# Substitutions in an antibody Fv against a Persicobacter HigB family toxin

The target is a type II toxin-antitoxin system HigB family toxin from Persicobacter: MRRVHIISRPVLKAFVVKYPDSKSALDSWWQISSHSYWQSWSELKSVFPQADKVGDKVIFNIGRAYRLICRLKFGTNRTTLFVLWLGHHNAYDKLDIKKL

The starting Fv, with heavy (HC) and light (LC) chains each numbered sequentially: VH: QVQLVQSGAEVKKPGASVKVSCKASGYNFTRFFIHWVRQAPGQRLEWMGDIDLIFLEPGYNQKFKGRVTITRDTSASTAYMELSSLRSEDTAVYYCARDFDKRLDSWGQGTLVTVSS VL: DIVMTQSPLSLPVTPGEPASISCRSRQSLRRNGLPDKLAWYLQKPGQSPQLLIYKASNRFSGVPDRFSGSGSGTDFTLKISRVEAEDVGVYYCFQSFESPYTFGGGTKLEIK

Backbone model:
Amino acid sequence: MRRVHIISRPVLKAFVVKYPDSKSALDSWWQISSHSYWQSWSELKSVFPQADKVGDKVIFNIGRAYRLICRLKFGTNRTTLFVLWLGHHNAYDKLDIKKL
Amino acid sequence: QVQLVQSGAEVKKPGASVKVSCKASGYNFTRFFIHWVRQAPGQRLEWMGDIDLIFLEPGYNQKFKGRVTITRDTSASTAYMELSSLRSEDTAVYYCARDFDKRLDSWGQGTLVTVSS
Amino acid sequence: DIVMTQSPLSLPVTPGEPASISCRSRQSLRRNGLPDKLAWYLQKPGQSPQLLIYKASNRFSGVPDRFSGSGSGTDFTLKISRVEAEDVGVYYCFQSFESPYTFGGGTKLEIK
Repeated sequence: MRRVHIISRPVLKAFVVKYPDSKSALDSWWQISSHSYWQSWSELKSVFPQADKVGDKVIFNIGRAYRLICRLKFGTNRTTLFVLWLGHHNAYDKLDIKKL
Repeated sequence: QVQLVQSGAEVKKPGASVKVSCKASGYNFTRFFIHWVRQAPGQRLEWMGDIDLIFLEPGYNQKFKGRVTITRDTSASTAYMELSSLRSEDTAVYYCARDFDKRLDSWGQGTLVTVSS
Repeated sequence: DIVMTQSPLSLPVTPGEPASISCRSRQSLRRNGLPDKLAWYLQKPGQSPQLLIYKASNRFSGVPDRFSGSGSGTDFTLKISRVEAEDVGVYYCFQSFESPYTFGGGTKLEIK
């Protein structure tokens, strides 16, 4: 089983430039996720208890102010997170996750 | 066995501050939010705030207008709630509770804070 | 703030009979198809609150199956199929959908 793969780091970096106060929370999320070996939703949920799932999409809290939405794929040898959306929780509250 | 043990009862004068502790055991303290909830005599439960122990960020009910500060000491597996500028209407039992997925599934025994002149 | 309204405020029940408690939110607690963030707590006399139901209808571990939750959106119900003496206390609904999180006013269940 290989480490969780996250696609794509440039989106995260661009967000930190725009919202510097997100850096600490995003770095923590990255370190935890990229060193994980999740094989199930239950394992992901044990690491991020506040995460929500809608279909194949997972919503993470990034600190209190931000939300990260990824498409979650549990592959045979590796779980992959595809970054779909990252933004302030106020924008998240108005989002239609189905259209991502 | 999950356990949250709070500090003892306090008697305070108006204008003072109180700091209530909540020591956790039986689980990984850094994986769960801790919430603070109070209950004035004969009143409903009232949410005061919480702290995210993954990202170390507190969140507050704005009703308290910055009088509440929620902190932690990770090495002691202990969360704290400090309420400043106390008023008689702050007389209440103060609870801490562990959060998993917005489930407050383990509660401390409560701490009575009495504010009287 | 999302106002949570419970009814009845007081509920005297004969042991062995069913009980039903209503909770209504001023706003829908449903977003993006996620389960409603509505929980039920029991506070027995002299005790801390204890979790009974989460996500509107899920029974917490160790809670007897005579307790059930139902409803969605703005209207939620806690039912006790057969009340026992140990069920005495105050029942609170709680929304964790939007900060500040709020409790209902409580329903005091008593044995008559």

All structures and binding effects described here are predicted by computation, not measured experimentally.

## Design 1: HC F55S

With HC F55S, predicted binding becomes weaker than that of the starting Fv, which is the reference. In CDR-H2, F55 lies against target helix residues A25, S28 and W29 and reaches N61 and G63. Serine cannot be placed reliably and is probably too small to cover this surface.

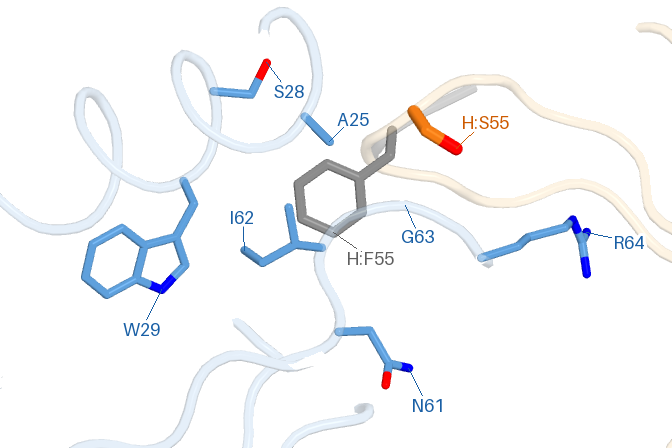
HC F55S near target A25, S28, W29 and N61, with the old side chain gray, the new one orange and target residues blue. Only one of the repeated predictions is pictured each time, with dashes for its possible hydrogen bonds; the text goes by what most predictions agree on, which may be fewer bonds.

## Design 2: HC I51L and LC L34G

Next to the reference, the variant with HC I51L and LC L34G is predicted to bind far worse. HC I51 only grazes target R64, whereas LC L34 in CDR-L1 rests on target strand residues D52 and V54. Neither replacement is positioned with confidence. Glycine removes a hydrophobic side chain, but this design cannot separate the two effects.

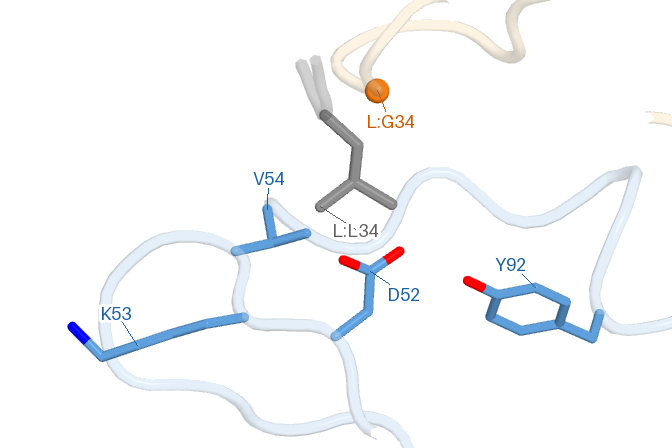
LC L34G beside target D52, K53 and V54.

## Design 3: HC I54M

Given HC I54M, the Fv is expected to bind about as well as the reference. I54 in CDR-H2 skims target I32, V47, F48 and P49, and the flexible methionine settles against I32 and F48. HC F32 gains contact with target P49, while HC F55 loses target N61. These changes may offset one another, and the reference is retained.

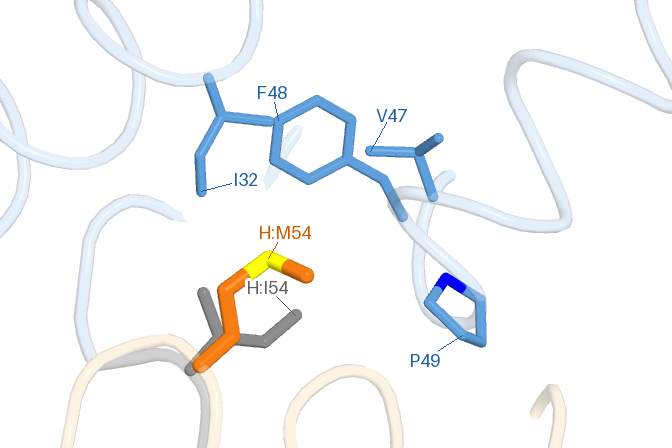
HC I54M among target I32, V47, F48 and P49.

## Design 4: HC I51Y, HC D101N and LC L34Q

When HC I51Y, HC D101N and LC L34Q are combined, predicted binding falls sharply. HC D101 in CDR-H3 forms a salt bridge with target K45, although it also sits near the like-charged target D52. Neutral asparagine would remove both attraction and repulsion. Glutamine puts a polar group where LC L34 meets target V54, and tyrosine adds bulk at HC 51. The new geometry is uncertain, and no single cause can be assigned.

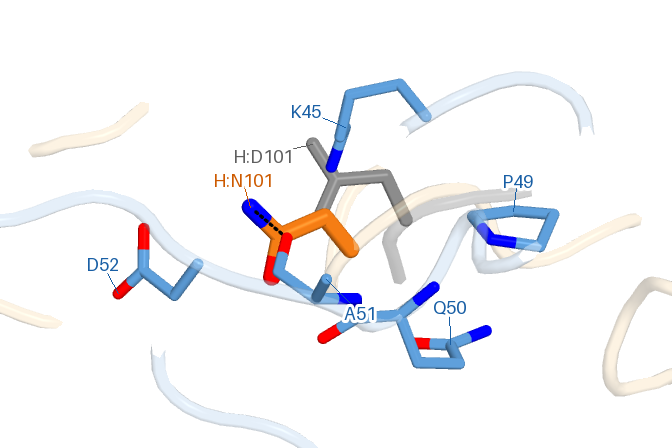
HC D101N near target K45, Q50 and D52.

## Design 5: HC R31Y and HC F33G

Relative to the reference, the variant with HC R31Y and HC F33G has weaker predicted binding. In CDR-H1, R31 brushes target S46, V47 and P49, while F33 leans on target Q50. Neither new residue has a dependable placement. Glycine may leave a gap or loosen the loop, though the tyrosine could also contribute.

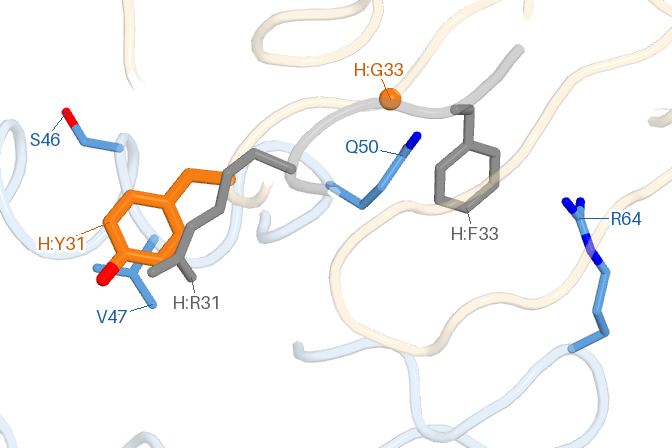
HC R31Y and F33G with target S46, V47, Q50 and R64.

## Design 6: HC K102L, LC R31Y and LC N32F

If the Fv receives HC K102L, LC R31Y and LC N32F, it is expected to bind much more weakly. LC R31 forms a salt bridge with target D93, LC N32 contacts target I97, and HC K102 lies at the edge of target Q50. The new contacts are unresolved. Losing the charge pair with D93 is a plausible cost, but it is not tested alone.

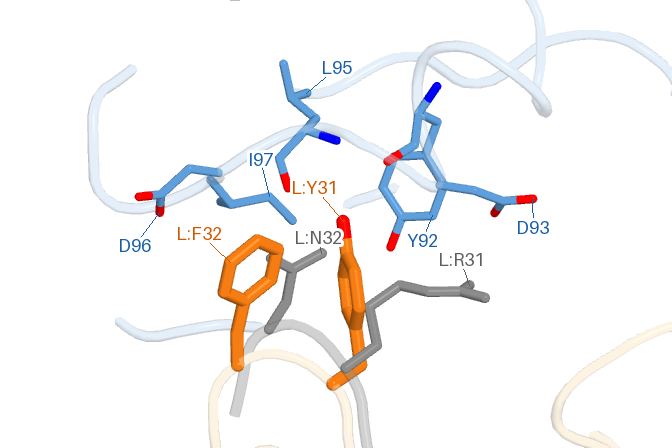
LC R31Y and N32F laid onto the reference pose, near target Y92, D93 and I97.

## Design 7: HC I54P and LC P35G

For HC I54P with LC P35G, computed binding drops steeply. HC I54 lightly meets the hydrophobic patch around target F48, and LC P35 has no persistent target contact. Neither replacement is placed reliably, and the contacts explain little. Adding a proline to one loop and removing one from another may disturb their shapes.

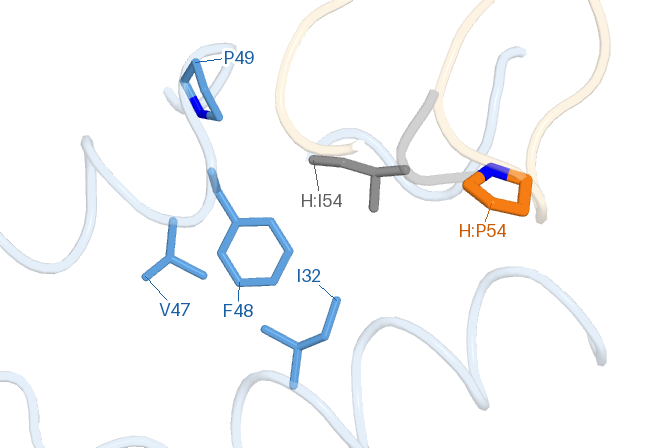
HC I54P laid onto the reference pose, near target I32, V47, F48 and P49.

## Design 8: LC L34G

Compared with the reference, the variant carrying only LC L34G is predicted to bind far worse. Leucine covers target D52 and V54, while glycine has no side chain to do so and no well-defined position. Lost packing, added loop flexibility or both may be responsible. This substitution is enough to account for design 2, leaving the effect of HC I51L unknown.

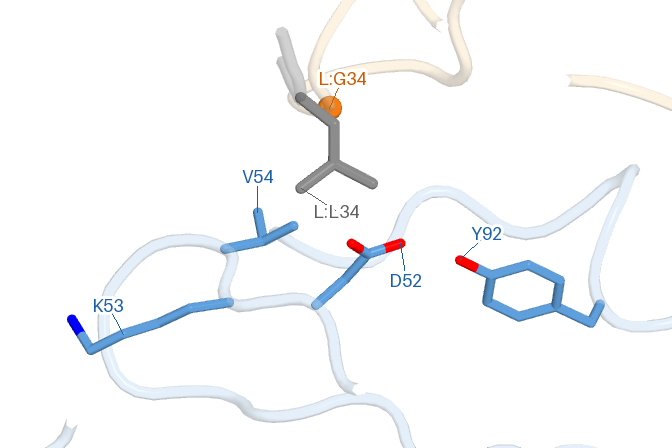
LC L34G with target D52, V54 and Y92.

## Design 9: HC K102R

Given HC K102R, the Fv is predicted to bind better. The CDR-H3 lysine makes only glancing contact with target Q50, whereas arginine hydrogen-bonds to it. The guanidinium group keeps the positive charge and offers more donor geometries, which probably suits this loop glutamine. This design becomes the reference.

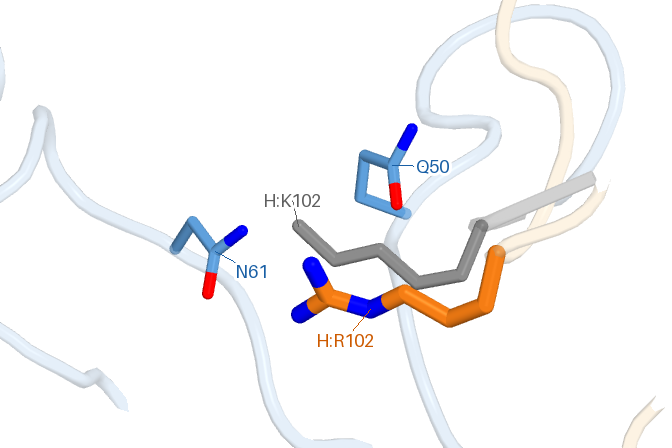
HC K102R beside target Q50 and N61.

## Design 10: HC D99F

With HC D99F, predicted binding declines. D99 in CDR-H3 hydrogen-bonds to target Q50. Phenylalanine lies against Q50 but cannot replace that bond, and the bond from HC R102 to Q50 also disappears. Nonpolar contact at HC 99 appears to be a poor exchange for these polar interactions, and D99 is kept.

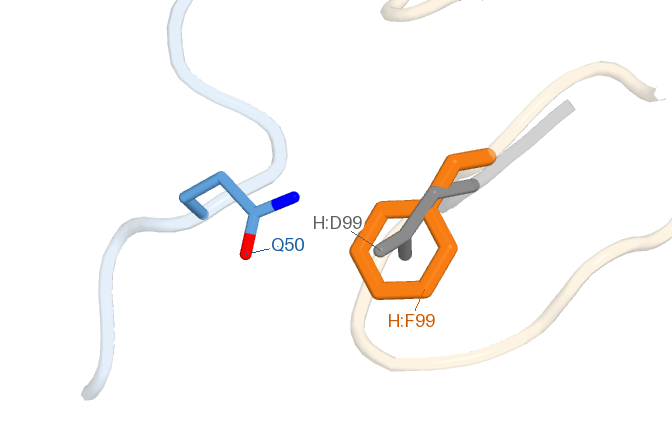
HC D99F beside target Q50.

## Design 11: HC R31V and HC P58T

Next to the reference, the variant with HC R31V and HC P58T is predicted to bind better. R31 contacts target V47 in the reference, while valine sits against target P49, a reasonable match between small nonpolar groups. In CDR-H2, T58 preserves the backbone hydrogen bond that P58 makes to target R64. Neither substitution can be credited alone, and both enter the new reference.

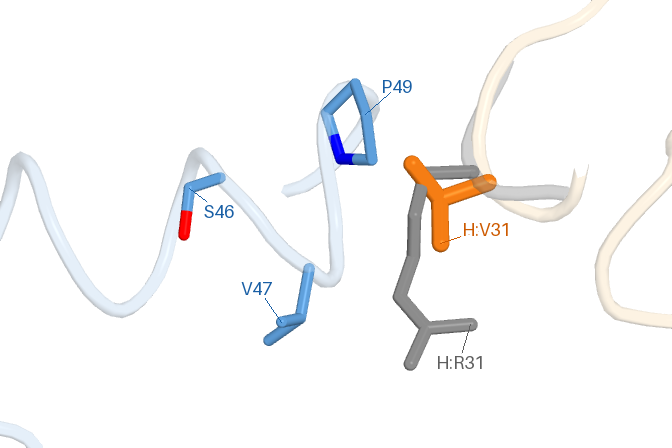
HC R31V near target S46, V47 and P49.

## Design 12: HC F55L

If the Fv carries HC F55L, it is expected to bind far worse. F55 now spans target A25, S28, W29, N61, I62 and G63, of which leucine retains only A25. HC F33, D50 and I54 also lose interactions with target Q50, R64 and F48, respectively. New contacts from HC V31 to target V47 and from HC R102 to the target Q50 backbone do not compensate. Hydrophobicity alone seems insufficient at HC 55.

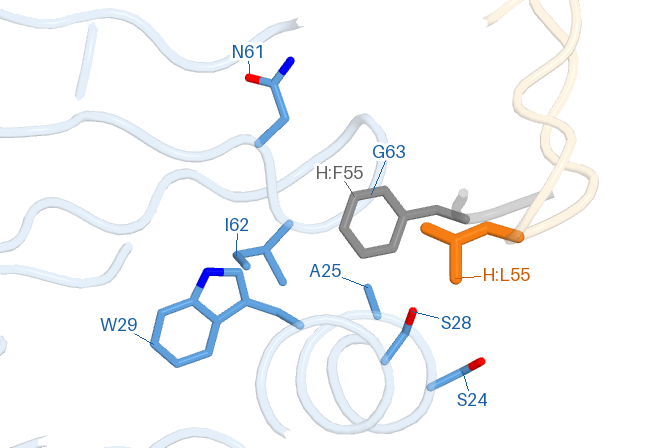
HC F55L near target A25, S28, W29 and I62.

## Design 13: HC F55T

For HC F55T, predicted binding weakens greatly. Of the surface covered by phenylalanine, the short, branched threonine reaches only target A25. HC I54 loses target F48, HC F100 loses target K45, and LC K55 comes near the like-charged K45. As with leucine, the losses extend beyond the substituted site, suggesting that the ring helps seat neighboring residues.

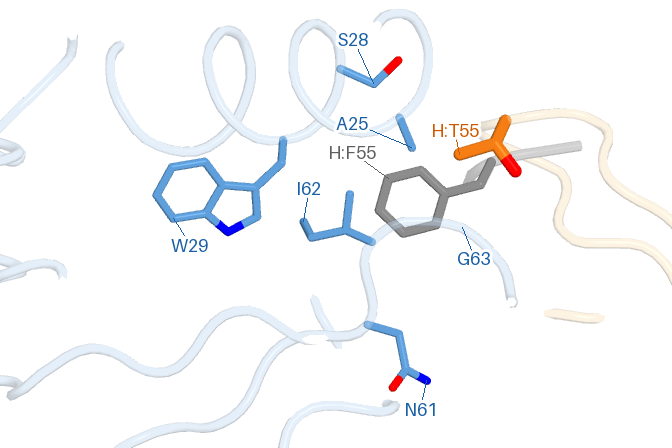
HC F55T near target A25, W29, N61 and G63.

## Design 14: HC F33M, HC R102Y and LC K37R

Relative to the reference, the variant with HC F33M, HC R102Y and LC K37R has stronger predicted binding. HC R102 only skirts target Q50 and N61 in the current reference, whereas tyrosine lies against Q50 and hydrogen-bonds to N61. LC R37 maintains the lysine's salt bridge with target D52, and HC M33 touches Q50 more lightly than phenylalanine does. Elsewhere, HC V31 gains target V47, HC F55 loses target W29, and LC K55 approaches target K45.

Tyrosine's combination of ring and hydroxyl is a plausible source of the gain, but it is not isolated. All three substitutions pass into the reference.

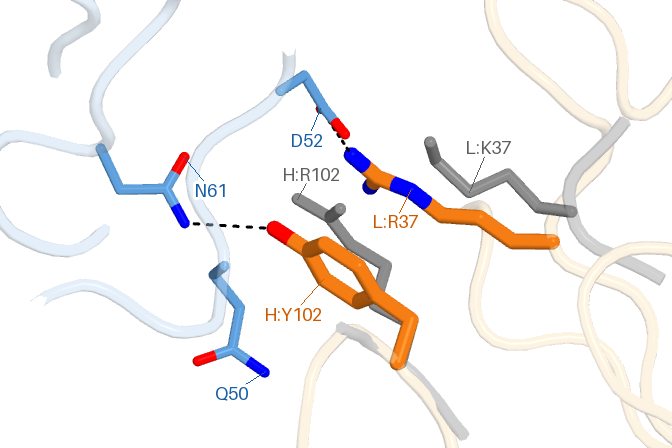
HC R102Y and LC K37R with target Q50, D52 and N61.

## Design 15: HC F32W, HC I54F and LC N32H

Given HC F32W, HC I54F and LC N32H, the Fv is expected to bind much worse. In the reference, HC F32 rests on target P49 and HC I54 on target F48. LC N32 contacts target Y92 and I97 and hydrogen-bonds to the target L95 backbone. Each replacement is larger and might crowd its site, but their positions are uncertain and their effects inseparable.

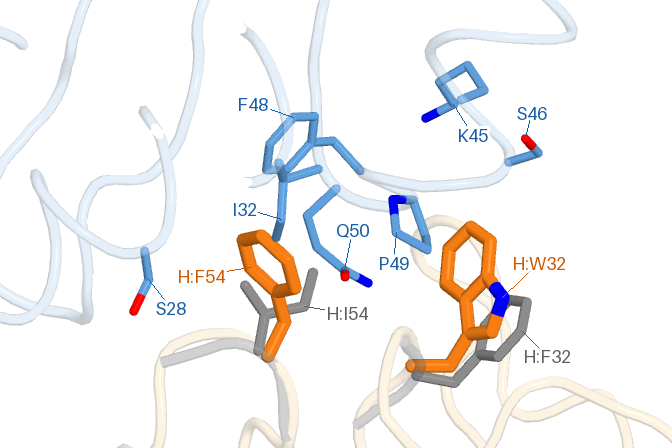
HC I54F and F32W laid onto the reference pose, near target I32, F48 and P49.

## Design 16: HC F55Q

With HC F55Q, predicted binding falls substantially. Glutamine keeps contact with target A25 and I62 and hydrogen-bonds to the backbone of N61 and G63, but loses S28. HC I54, M33 and Y102 gain interactions with target S28 or Q50, while HC V31 and F32 lose their hold on the target V47 and P49 patch. The added hydrogen bonds apparently cannot replace the ring's broad packing.

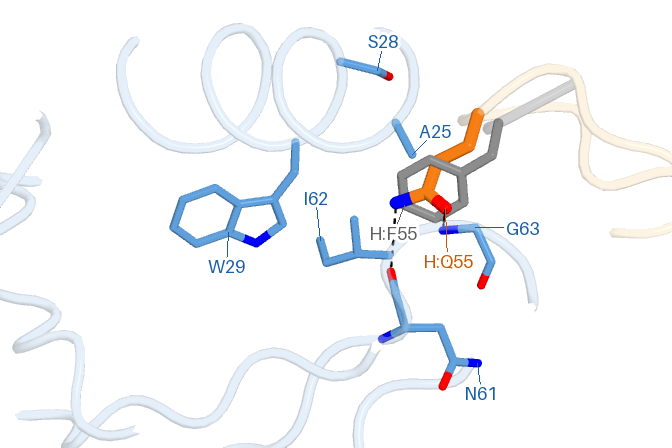
HC F55Q near target A25, N61, I62 and G63.

## Final design and what the target favors

Design 14 is the best overall, with a confidently modelled interface and far better predicted binding than the starting Fv. It carries HC R31V, F33M, P58T and K102Y, together with LC K37R.

Its sequence is: VH: QVQLVQSGAEVKKPGASVKVSCKASGYNFTVFMIHWVRQAPGQRLEWMGDIDLIFLETGYNQKFKGRVTITRDTSASTAYMELSSLRSEDTAVYYCARDFDYRLDSWGQGTLVTVSS VL: DIVMTQSPLSLPVTPGEPASISCRSRQSLRRNGLPDRLAWYLQKPGQSPQLLIYKASNRFSGVPDRFSGSGSGTDFTLKISRVEAEDVGVYYCFQSFESPYTFGGGTKLEIK

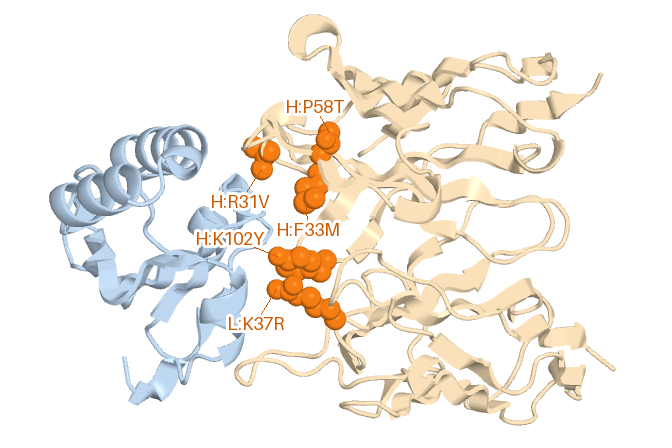
The final complex, with the target pale blue, the Fv pale orange and side chains that differ from the start as orange spheres.

The predictions most clearly favor a broad aromatic side chain at HC 55, across target A25, S28 and N61 to G63, and leucine over glycine at LC 34, against target D52 and V54. Around target Q50, they favor hydrogen-bonding side chains: aspartate at HC 99, and arginine or, in the final combination, tyrosine at HC 102. Nonpolar HC V31, F32, I54 and F100 cover target V47 to P49, with methionine also tolerated at HC 54.

The favored model also pairs HC D50 with target R64, HC D101 with target K45, LC R31 with target D93 and LC R37 with target D52. HC E57 and LC N32 hydrogen-bond to the target backbone at R64 and L95, respectively. None of these interactions is tested in isolation.

The predictions argue against smaller or polar residues at HC 55, glycine at LC 34 and phenylalanine at HC 99. More tentatively, because the substitutions come in groups, they discourage removing salt bridges, introducing proline or glycine into the loops, and enlarging several contact residues at once.